The target was a DUF192 domain-containing protein from Burkholderiales, and the sequence used may represent just one domain of it.

Target sequence: MHKSRFIHRIALAFVLASSNAAWAAQPEVNTGLPLVRLQIDGHTLTAEVASTPEQQQTGLMNRRSLPANRGMVFVFAESQPVCMWMKNTLIALSVAFITTDGRIVNIADMQPQTEDVHCGQTDVRYALETPLHWFAQHGIRPGARVLGLPAPSR

Starting minibinder, 73 residues: SLPIINKVLNSGFMTHSDFKALAEEILENSHYLTPEERKEAEELVRRSKMGEPDAELAETARRLAKKLYEEAQ

Predicted structure:
Amino acid sequence: MHKSRFIHRIALAFVLASSNAAWAAQPEVNTGLPLVRLQIDGHTLTAEVASTPEQQQTGLMNRRSLPANRGMVFVFAESQPVCMWMKNTLIALSVAFITTDGRIVNIADMQPQTEDVHCGQTDVRYALETPLHWFAQHGIRPGARVLGLPAPSR
Amino acid sequence: SLPIINKVLNSGFMTHSDFKALAEEILENSHYLTPEERKEAEELVRRSKMGEPDAELAETARRLAKKLYEEAQ
Repeated sequence: MHKSRFIHRIALAFVLASSNAAWAAQPEVNTGLPLVRLQIDGHTLTAEVASTPEQQQTGLMNRRSLPANRGMVFVFAESQPVCMWMKNTLIALSVAFITTDGRIVNIADMQPQTEDVHCGQTDVRYALETPLHWFAQHGIRPGARVLGLPAPSR
Repeated sequence: SLPIINKVLNSGFMTHSDFKALAEEILENSHYLTPEERKEAEELVRRSKMGEPDAELAETARRLAKKLYEEAQ
């Protein structure tokens, strides 16, 4: 009886603090990701690295903007087929599907908040998301090699 | 609960490993599905053993997953 009343008072204080934090909560946005500098056909892109399951699940969801030479590189646990779509993604993006040795297999353009599915045409180890048409604007085509990719985790 | 369905529905991507696990979870919960949807679920499992999702199969899997998620609410 006394322990449950004591626990209740502690739980109430914790619940109130959690409620305040939840009240201020915004749609999930990735923060604090590592950055890498990538180079493709002599063009530089600074990419946030999404390597953990939680980072990859969120991706670029709920971002309101992405600077012209910024992107996100997804580092998958193994080389395999990957499909992507634009759930909760408010900005228009292009994606390059990239093999383990850093070659772009295919590129897709993706519209905000669409759930059309875009798949790598072969097994891939990375996906690189950029502002819409970034690859085309720089003359980057399938077969191009991406330099500076993070090493996959074991 | 529906752990694989929930993971995929809250993501913007699916690997082949995710597709295989999702197809199996969908079929395991197929009593909420129509006979035609159950046939689709069986096809998802069969195709998951062939090494790749294509966009059409990924879309089918997500549609069936959404139905099962809503039935579990």

The site centred on the target's strand from V82 to M84 and the loop residues flanking it, Q80, P81, W85 and K87. Nearby lay the target's aromatic F74 and F76, its helical Q56 and Q57, and a loop carrying E115 and V117.

The starting binder paired its backbone with this stretch, G12, M14 and H16 hydrogen bonding to the target's W85, C83 and P81 respectively, while its fourth helix lay against the target's E115 and V117. All structures and rankings here were computed, and none was backed by experiment. Each candidate was built from, and compared with, the best design up to that point, called the parent sequence.

## Candidate 1: F13W

The replacement F13W ranked far worse. In the binder's strand, phenylalanine had rested against the target's Q56, F76 and M84. The tryptophan variant could not be placed reliably on the target, so the idea that its larger ring did not fit was only an inference.

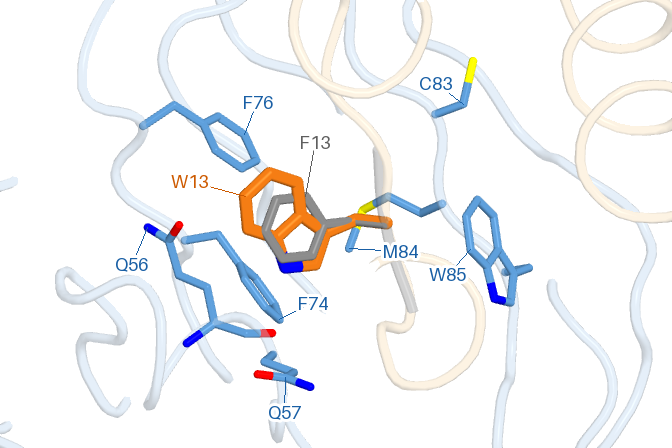
F13W is shown with the old side chain in gray, the new one in orange and target residues, including Q56, F76 and M84, in blue. Dashes in these pictures mark polar contacts in a single prediction; the description keeps to bonds found in a majority of the models.

## Candidate 2: N10A and F13V

Together, N10A and F13V ranked far worse. In the binder's first helix, position 10 lost its backbone hydrogen bond to the target's Q57. Valine at 13 kept the target's M84 and reached F74 but left Q56 and F76, while binder S17 lost its hydrogen bonding to target Q80. The cost could not be assigned to either replacement alone.

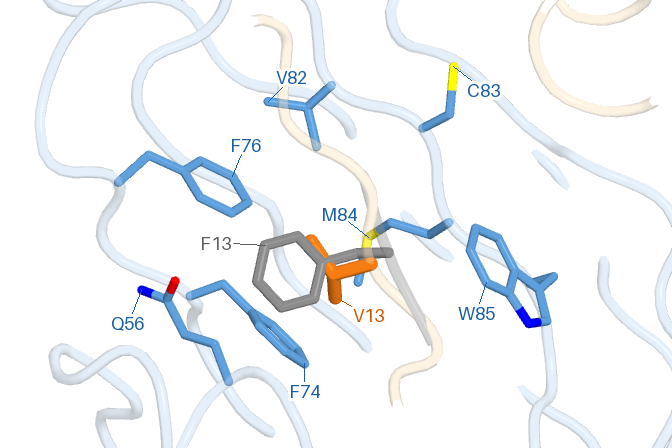
F13V is shown among the target's F74, F76 and M84.

## Candidate 3: F13Y

F13Y ranked better and became the parent sequence. Tyrosine preserved the ring's contacts with the target's Q56, F76 and M84, and added a hydrogen bond to Q56. Both it and binder S11 also settled against target Q57. A ring tipped with a hydroxyl plausibly suited this boundary between nonpolar side chains and glutamines.

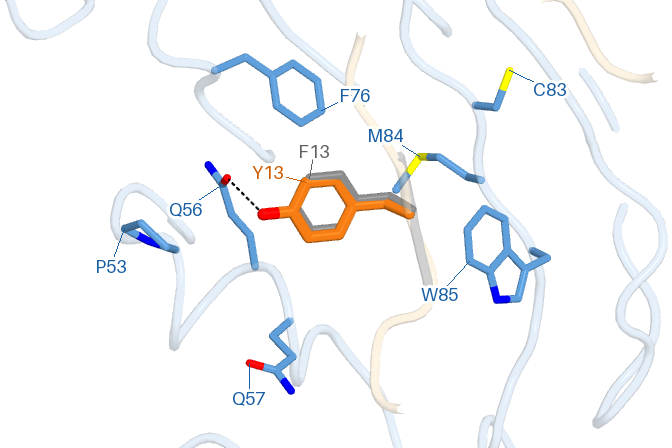
F13Y appears beside the target's Q56, Q57, F76 and M84.

## Candidate 4: A58L and E59Y

The candidate carrying A58L and E59Y ranked far worse. In the fourth helix, leucine pressed against the target's C83 and V117, which alanine had only grazed. Tyrosine stayed on target V117, hydrogen bonded to its backbone and reached D116. These added contacts did not explain the drop, although the helix may have had little room for extra bulk.

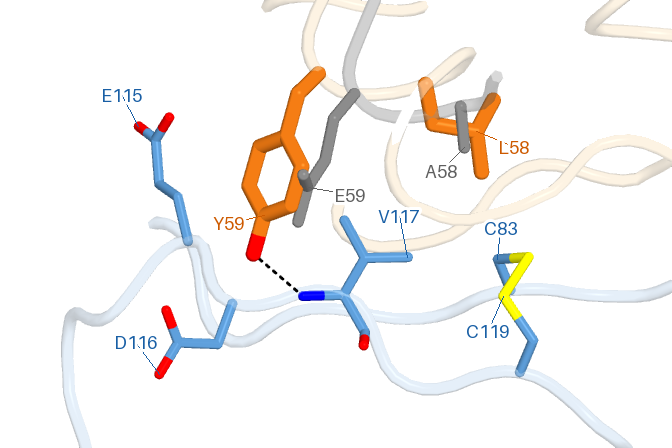
A58L and E59Y are drawn with the target's C83, D116 and V117.

## Candidate 5: L9K

With L9K, the design ranked far worse. L9, in the first helix, had hydrogen bonded through its backbone to the target's K87, and the variant yielded no trustworthy arrangement of the complex. Lysine could offer the same backbone bond, so the cause may have been lost nonpolar packing within the binder or repulsion from target K87.

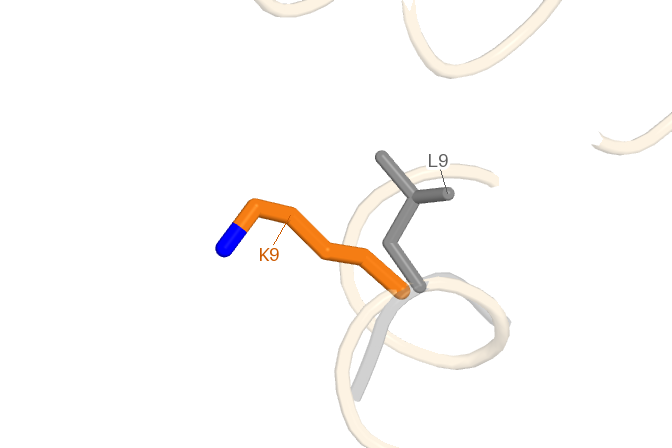
L9K is overlaid on the parent sequence's pose, with no target residue near enough to draw.

## Candidate 6: Y13I and R62L

Combining Y13I with R62L ranked far better, and both were carried forward. Isoleucine gave up the target's Q56 and Q57 for a wholly nonpolar set of neighbours, F74, F76, V82 and M84. In the fourth helix, leucine remained on target W85 but lacked arginine's salt bridge and hydrogen bond to E115. Binder S17 also lost its hydrogen bonds to target E78 and Q80. A closer hydrophobic fit apparently outweighed these polar losses, though neither replacement was tested alone.

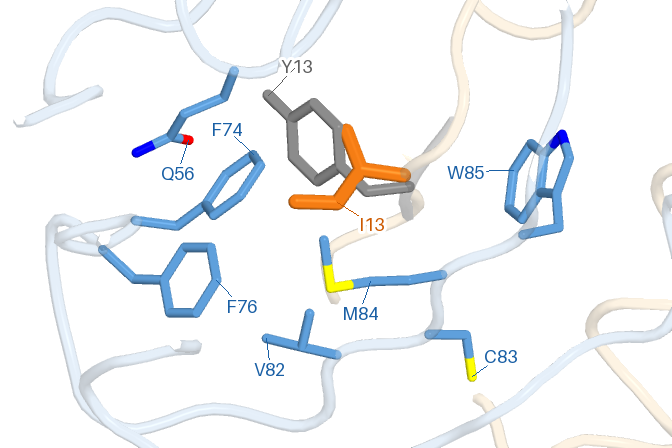
Y13I is shown with the target's F74, F76, V82 and M84.

## Candidate 7: P53L

P53L ranked better and joined the parent sequence. Proline in this binder loop had only brushed the target's P81 and C83, whereas leucine lay against both, probably because its longer nonpolar side chain spanned the gap. Elsewhere, binder S17 regained a backbone hydrogen bond to target Q80, and binder E59 lost its bond to the backbone of target V117.

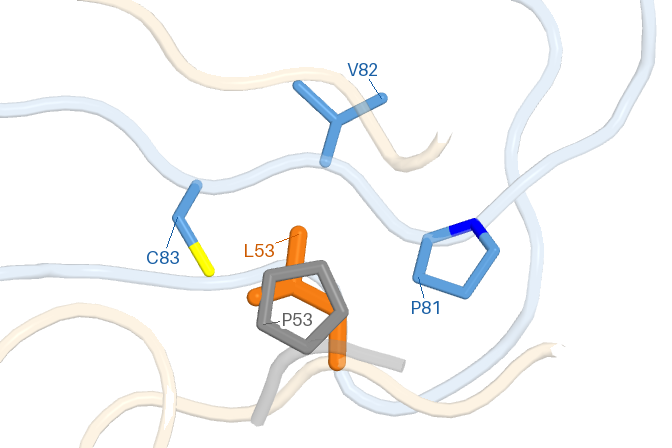
P53L appears next to the target's P81, V82 and C83.

## Candidate 8: E59S

E59S left the ranking about the same and was not kept. Glutamate in the fourth helix had leaned on the target's V117, which the shorter serine hardly reached. That contact therefore seemed to contribute little.

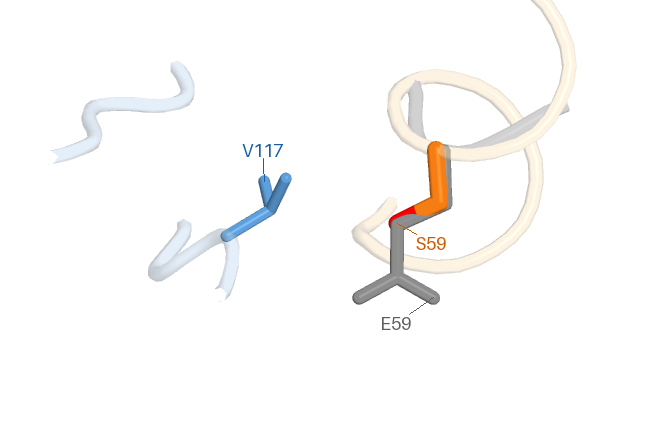
E59S is drawn with the target's V117.

## Candidate 9: N10E and N29L

The pair N10E and N29L ranked level with the parent sequence, which was retained. As asparagine or glutamate, position 10 only skimmed the target's Q57, M61 and K87. Position 29, in the second helix, had no lasting contact in either form, consistent with the flat result.

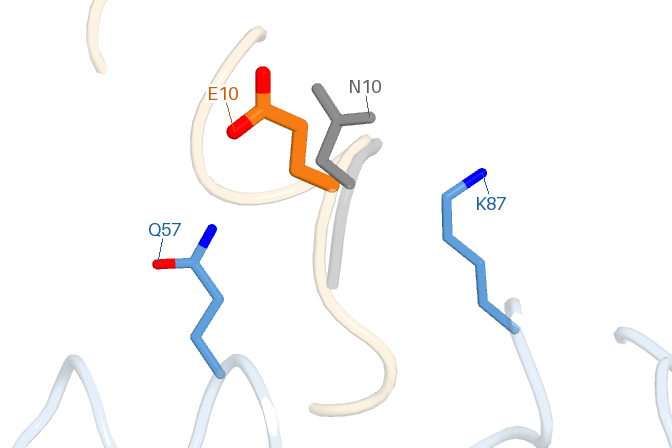
N10E is shown near the target's Q57 and K87.

## Candidate 10: D18I and L64V

Making D18I and L64V together had little effect on rank, and neither was adopted. These positions, in the second and fourth helices, did not engage the target steadily before or after, and the modelled binder appeared to tolerate both replacements.

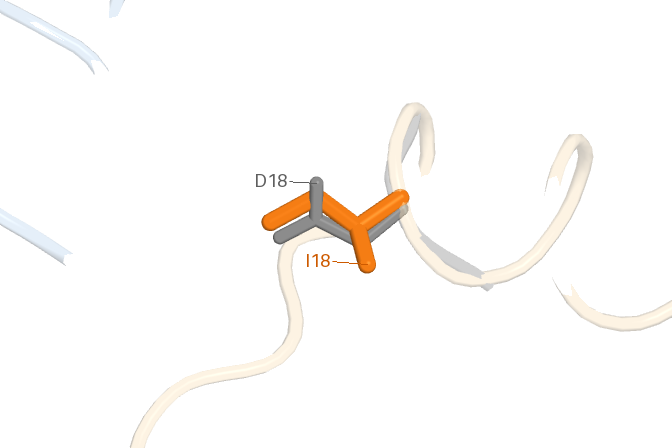
D18I is shown without target residues, none being close enough to draw.

## Candidate 11: H16F and L53K

H16F with L53K ranked far worse. In the second helix, phenylalanine still touched the target's P81 but lost the backbone pairing with it. Lysine at 53 kept target P81 and let go of C83. Binder A58 also came off target C83 and V117, and binder L9 lost its bond to target K87. Such scattered losses suggested that the binder had shifted, through either replacement or both.

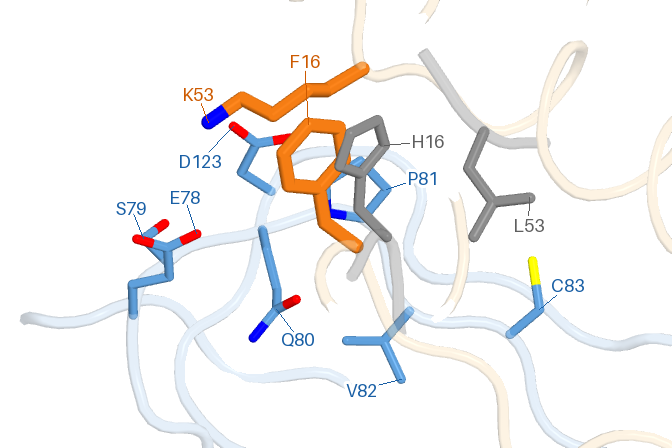
H16F and L53K are drawn with the target's Q80, P81 and C83.

## Candidate 12: L62K

L62K ranked about the same, so leucine stayed. Lysine preserved the contact with the target's W85, presumably through its hydrocarbon stem, and hydrogen bonded to the backbone of target E115. Binder E59 recovered its bond to the backbone of target V117, but binder K66 lost its salt bridge to target E115. The gains and losses may have cancelled.

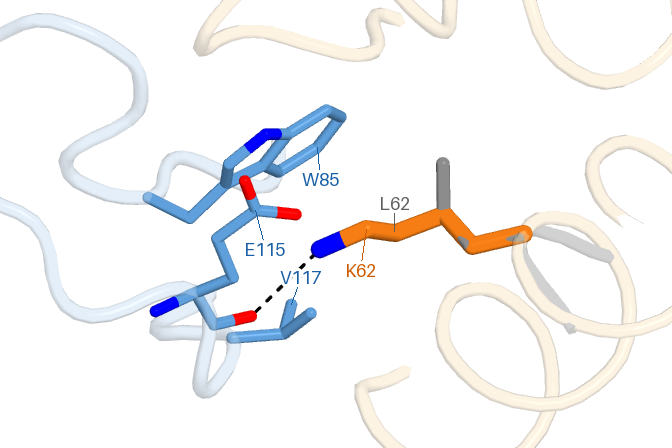
L62K appears with the target's W85, E115 and V117.

## Candidate 13: G12M

The ranking hardly moved with G12M, and glycine was retained. Methionine in this binder loop maintained the backbone pairing with the target's W85 and added packing against its T58, M61, F74 and W85. There was evidently room for a side chain, but the contacts did not explain why filling it brought no benefit.

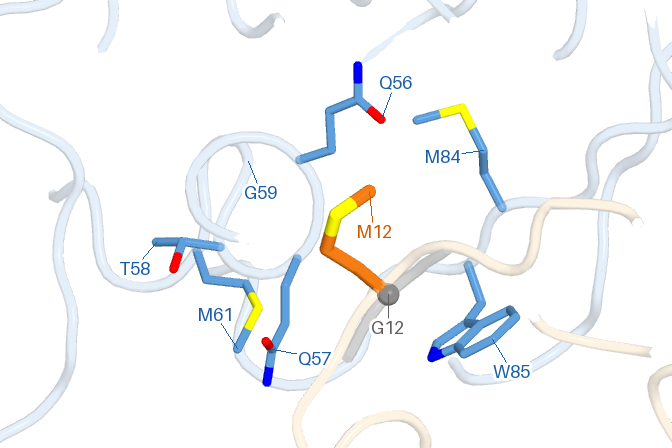
G12M is shown among the target's T58, M61 and W85.

## Candidate 14: I13V and L62K

I13V plus L62K ranked on a par with the parent sequence and was set aside. Valine held the target's F76 and M84 while trading F74 and V82 for Q56. Lysine stayed on target W85 and formed a hydrogen bond and salt bridge with E115, as binder K66 lost its own bridge. Since L62K alone had been neutral, valine seemed acceptable in this background, which cautioned against blaming it alone for candidate 2.

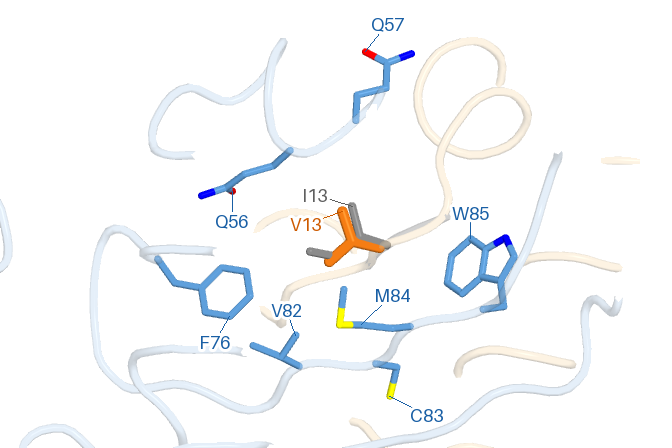
I13V is drawn beside the target's Q56, F76, V82 and M84.

## Candidate 15: T15L

T15L made no clear difference to the ranking and was not carried forward. This binder strand position remained against the target's F76 and exchanged Q80 for V82. Leucine's nonpolar side chain suited its new neighbour, but the trade appeared to be an even one.

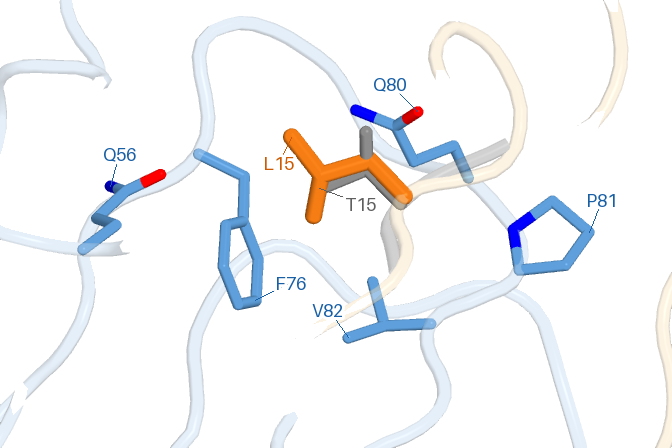
T15L is shown with the target's F76, Q80 and V82.

## Candidate 16: D54K

With D54K, the candidate ranked much like the parent sequence, which stood. Aspartate and lysine in this binder loop both made only glancing contact with the target's C83 and C119, so reversing the charge probably had little to disturb.

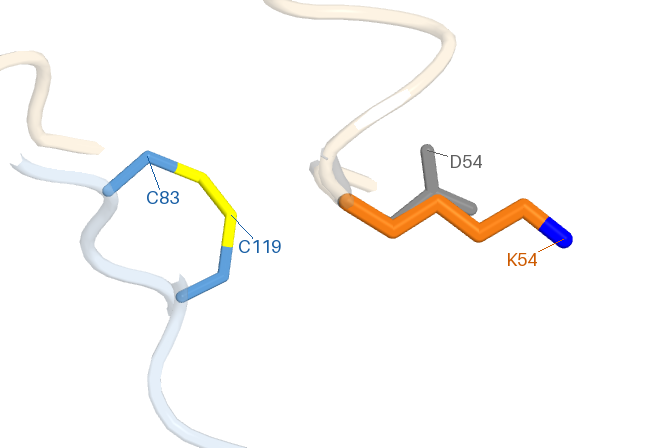
D54K appears near the target's C83 and C119.

## Candidate 17: A58L and L62V

The replacements A58L and L62V together ranked far worse. Leucine at 58 added the target's W85 to alanine's contacts with C83 and V117, while valine at 62 fell away from W85. Binder L9, S11 and E59 lost their respective contacts with target K87, Q57 and V117. Crowding at 58 would fit both this result and candidate 4, but A58L was never isolated, and the shorter reach at 62 may also have mattered.

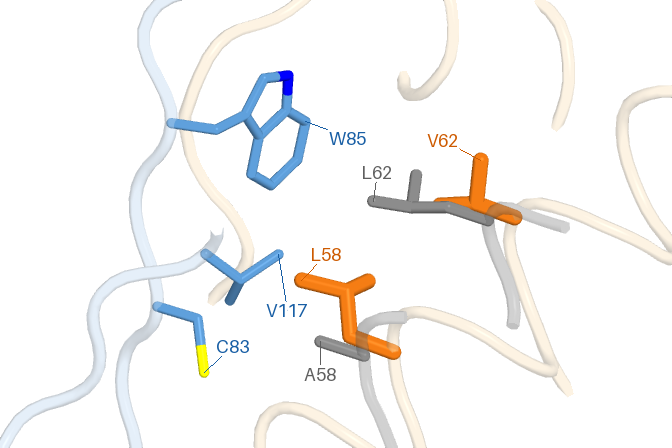
A58L and L62V are shown with the target's C83, W85 and V117.

## Candidate 18: H16N

H16N ranked about level, and histidine was kept. Asparagine preserved the backbone hydrogen bonds to the target's Q80 and P81 and lay against both, although binder T15 and S17 lost their contacts with Q80. The histidine ring thus seemed dispensable while the backbone pairing held.

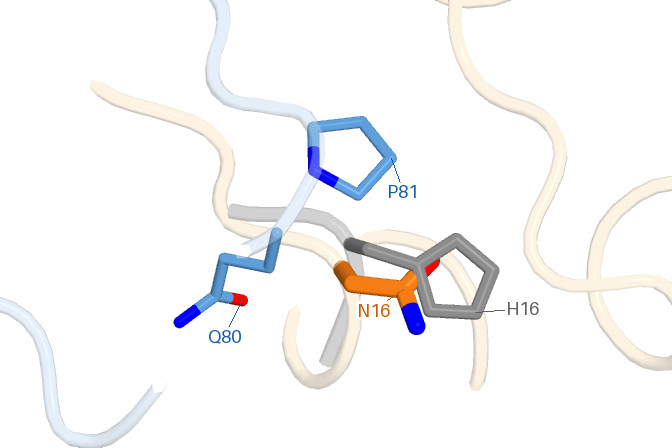
H16N is drawn beside the target's Q80 and P81.

## Candidate 19: D54E

After D54E, the rank was essentially unchanged, and the replacement was not kept. The longer acidic side chain remained at the fringe of the target's C83 and C119. As with lysine, the result suggested that this loop position contributed little to the interface.

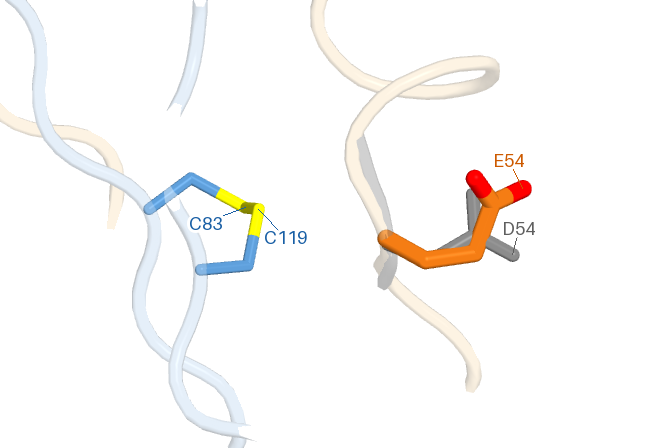
D54E is shown near the target's C83 and C119.

## What the predictions favored

The best design overall was candidate 7, which ranked far better than the start and differed from it by F13I, P53L and R62L. Its interface was predicted with confidence.

Final sequence: SLPIINKVLNSGIMTHSDFKALAEEILENSHYLTPEERKEAEELVRRSKMGELDAELAETALRLAKKLYEEAQ

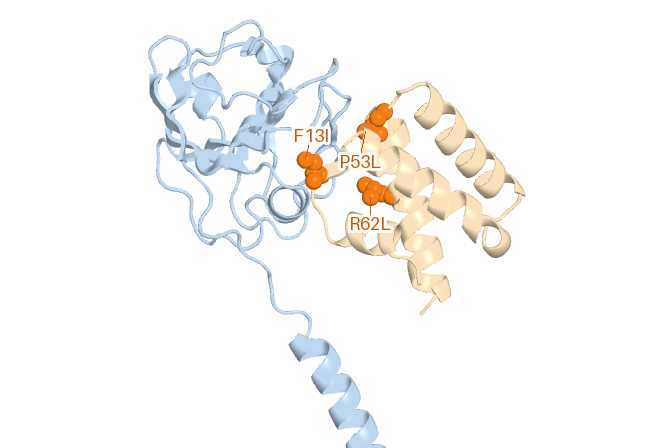
The whole final complex is shown with the target in pale blue, the binder in pale orange and the side chains that differ from the start as orange spheres.

The predictions favored a binder that paired its backbone at positions 12, 14 and 16 with the target's W85, C83 and P81, and surrounded that pairing with nonpolar side chains of moderate size. At binder position 13, the best design placed isoleucine against the target's F74, F76, V82 and M84. Valine was tolerated in that background, and tyrosine had earlier outranked phenylalanine. Leucine was favored over proline at binder position 53, against target P81 and C83. Binder position 62 appeared to need enough length to reach target W85, which leucine and lysine both supplied.

The predictions argued against tryptophan at binder position 13 and lysine at 9. They also disfavored H16F combined with L53K, and both pairs containing A58L, leaving the small alanine as the safer choice against the target's C83 and V117. Binder positions 10, 12, 15, 18, 29, 54, 59 and 64 each accepted a replacement without gain, so the predictions gave more reason to preserve the backbone pairing and the fit at 13, 53 and 62 than to add contacts elsewhere.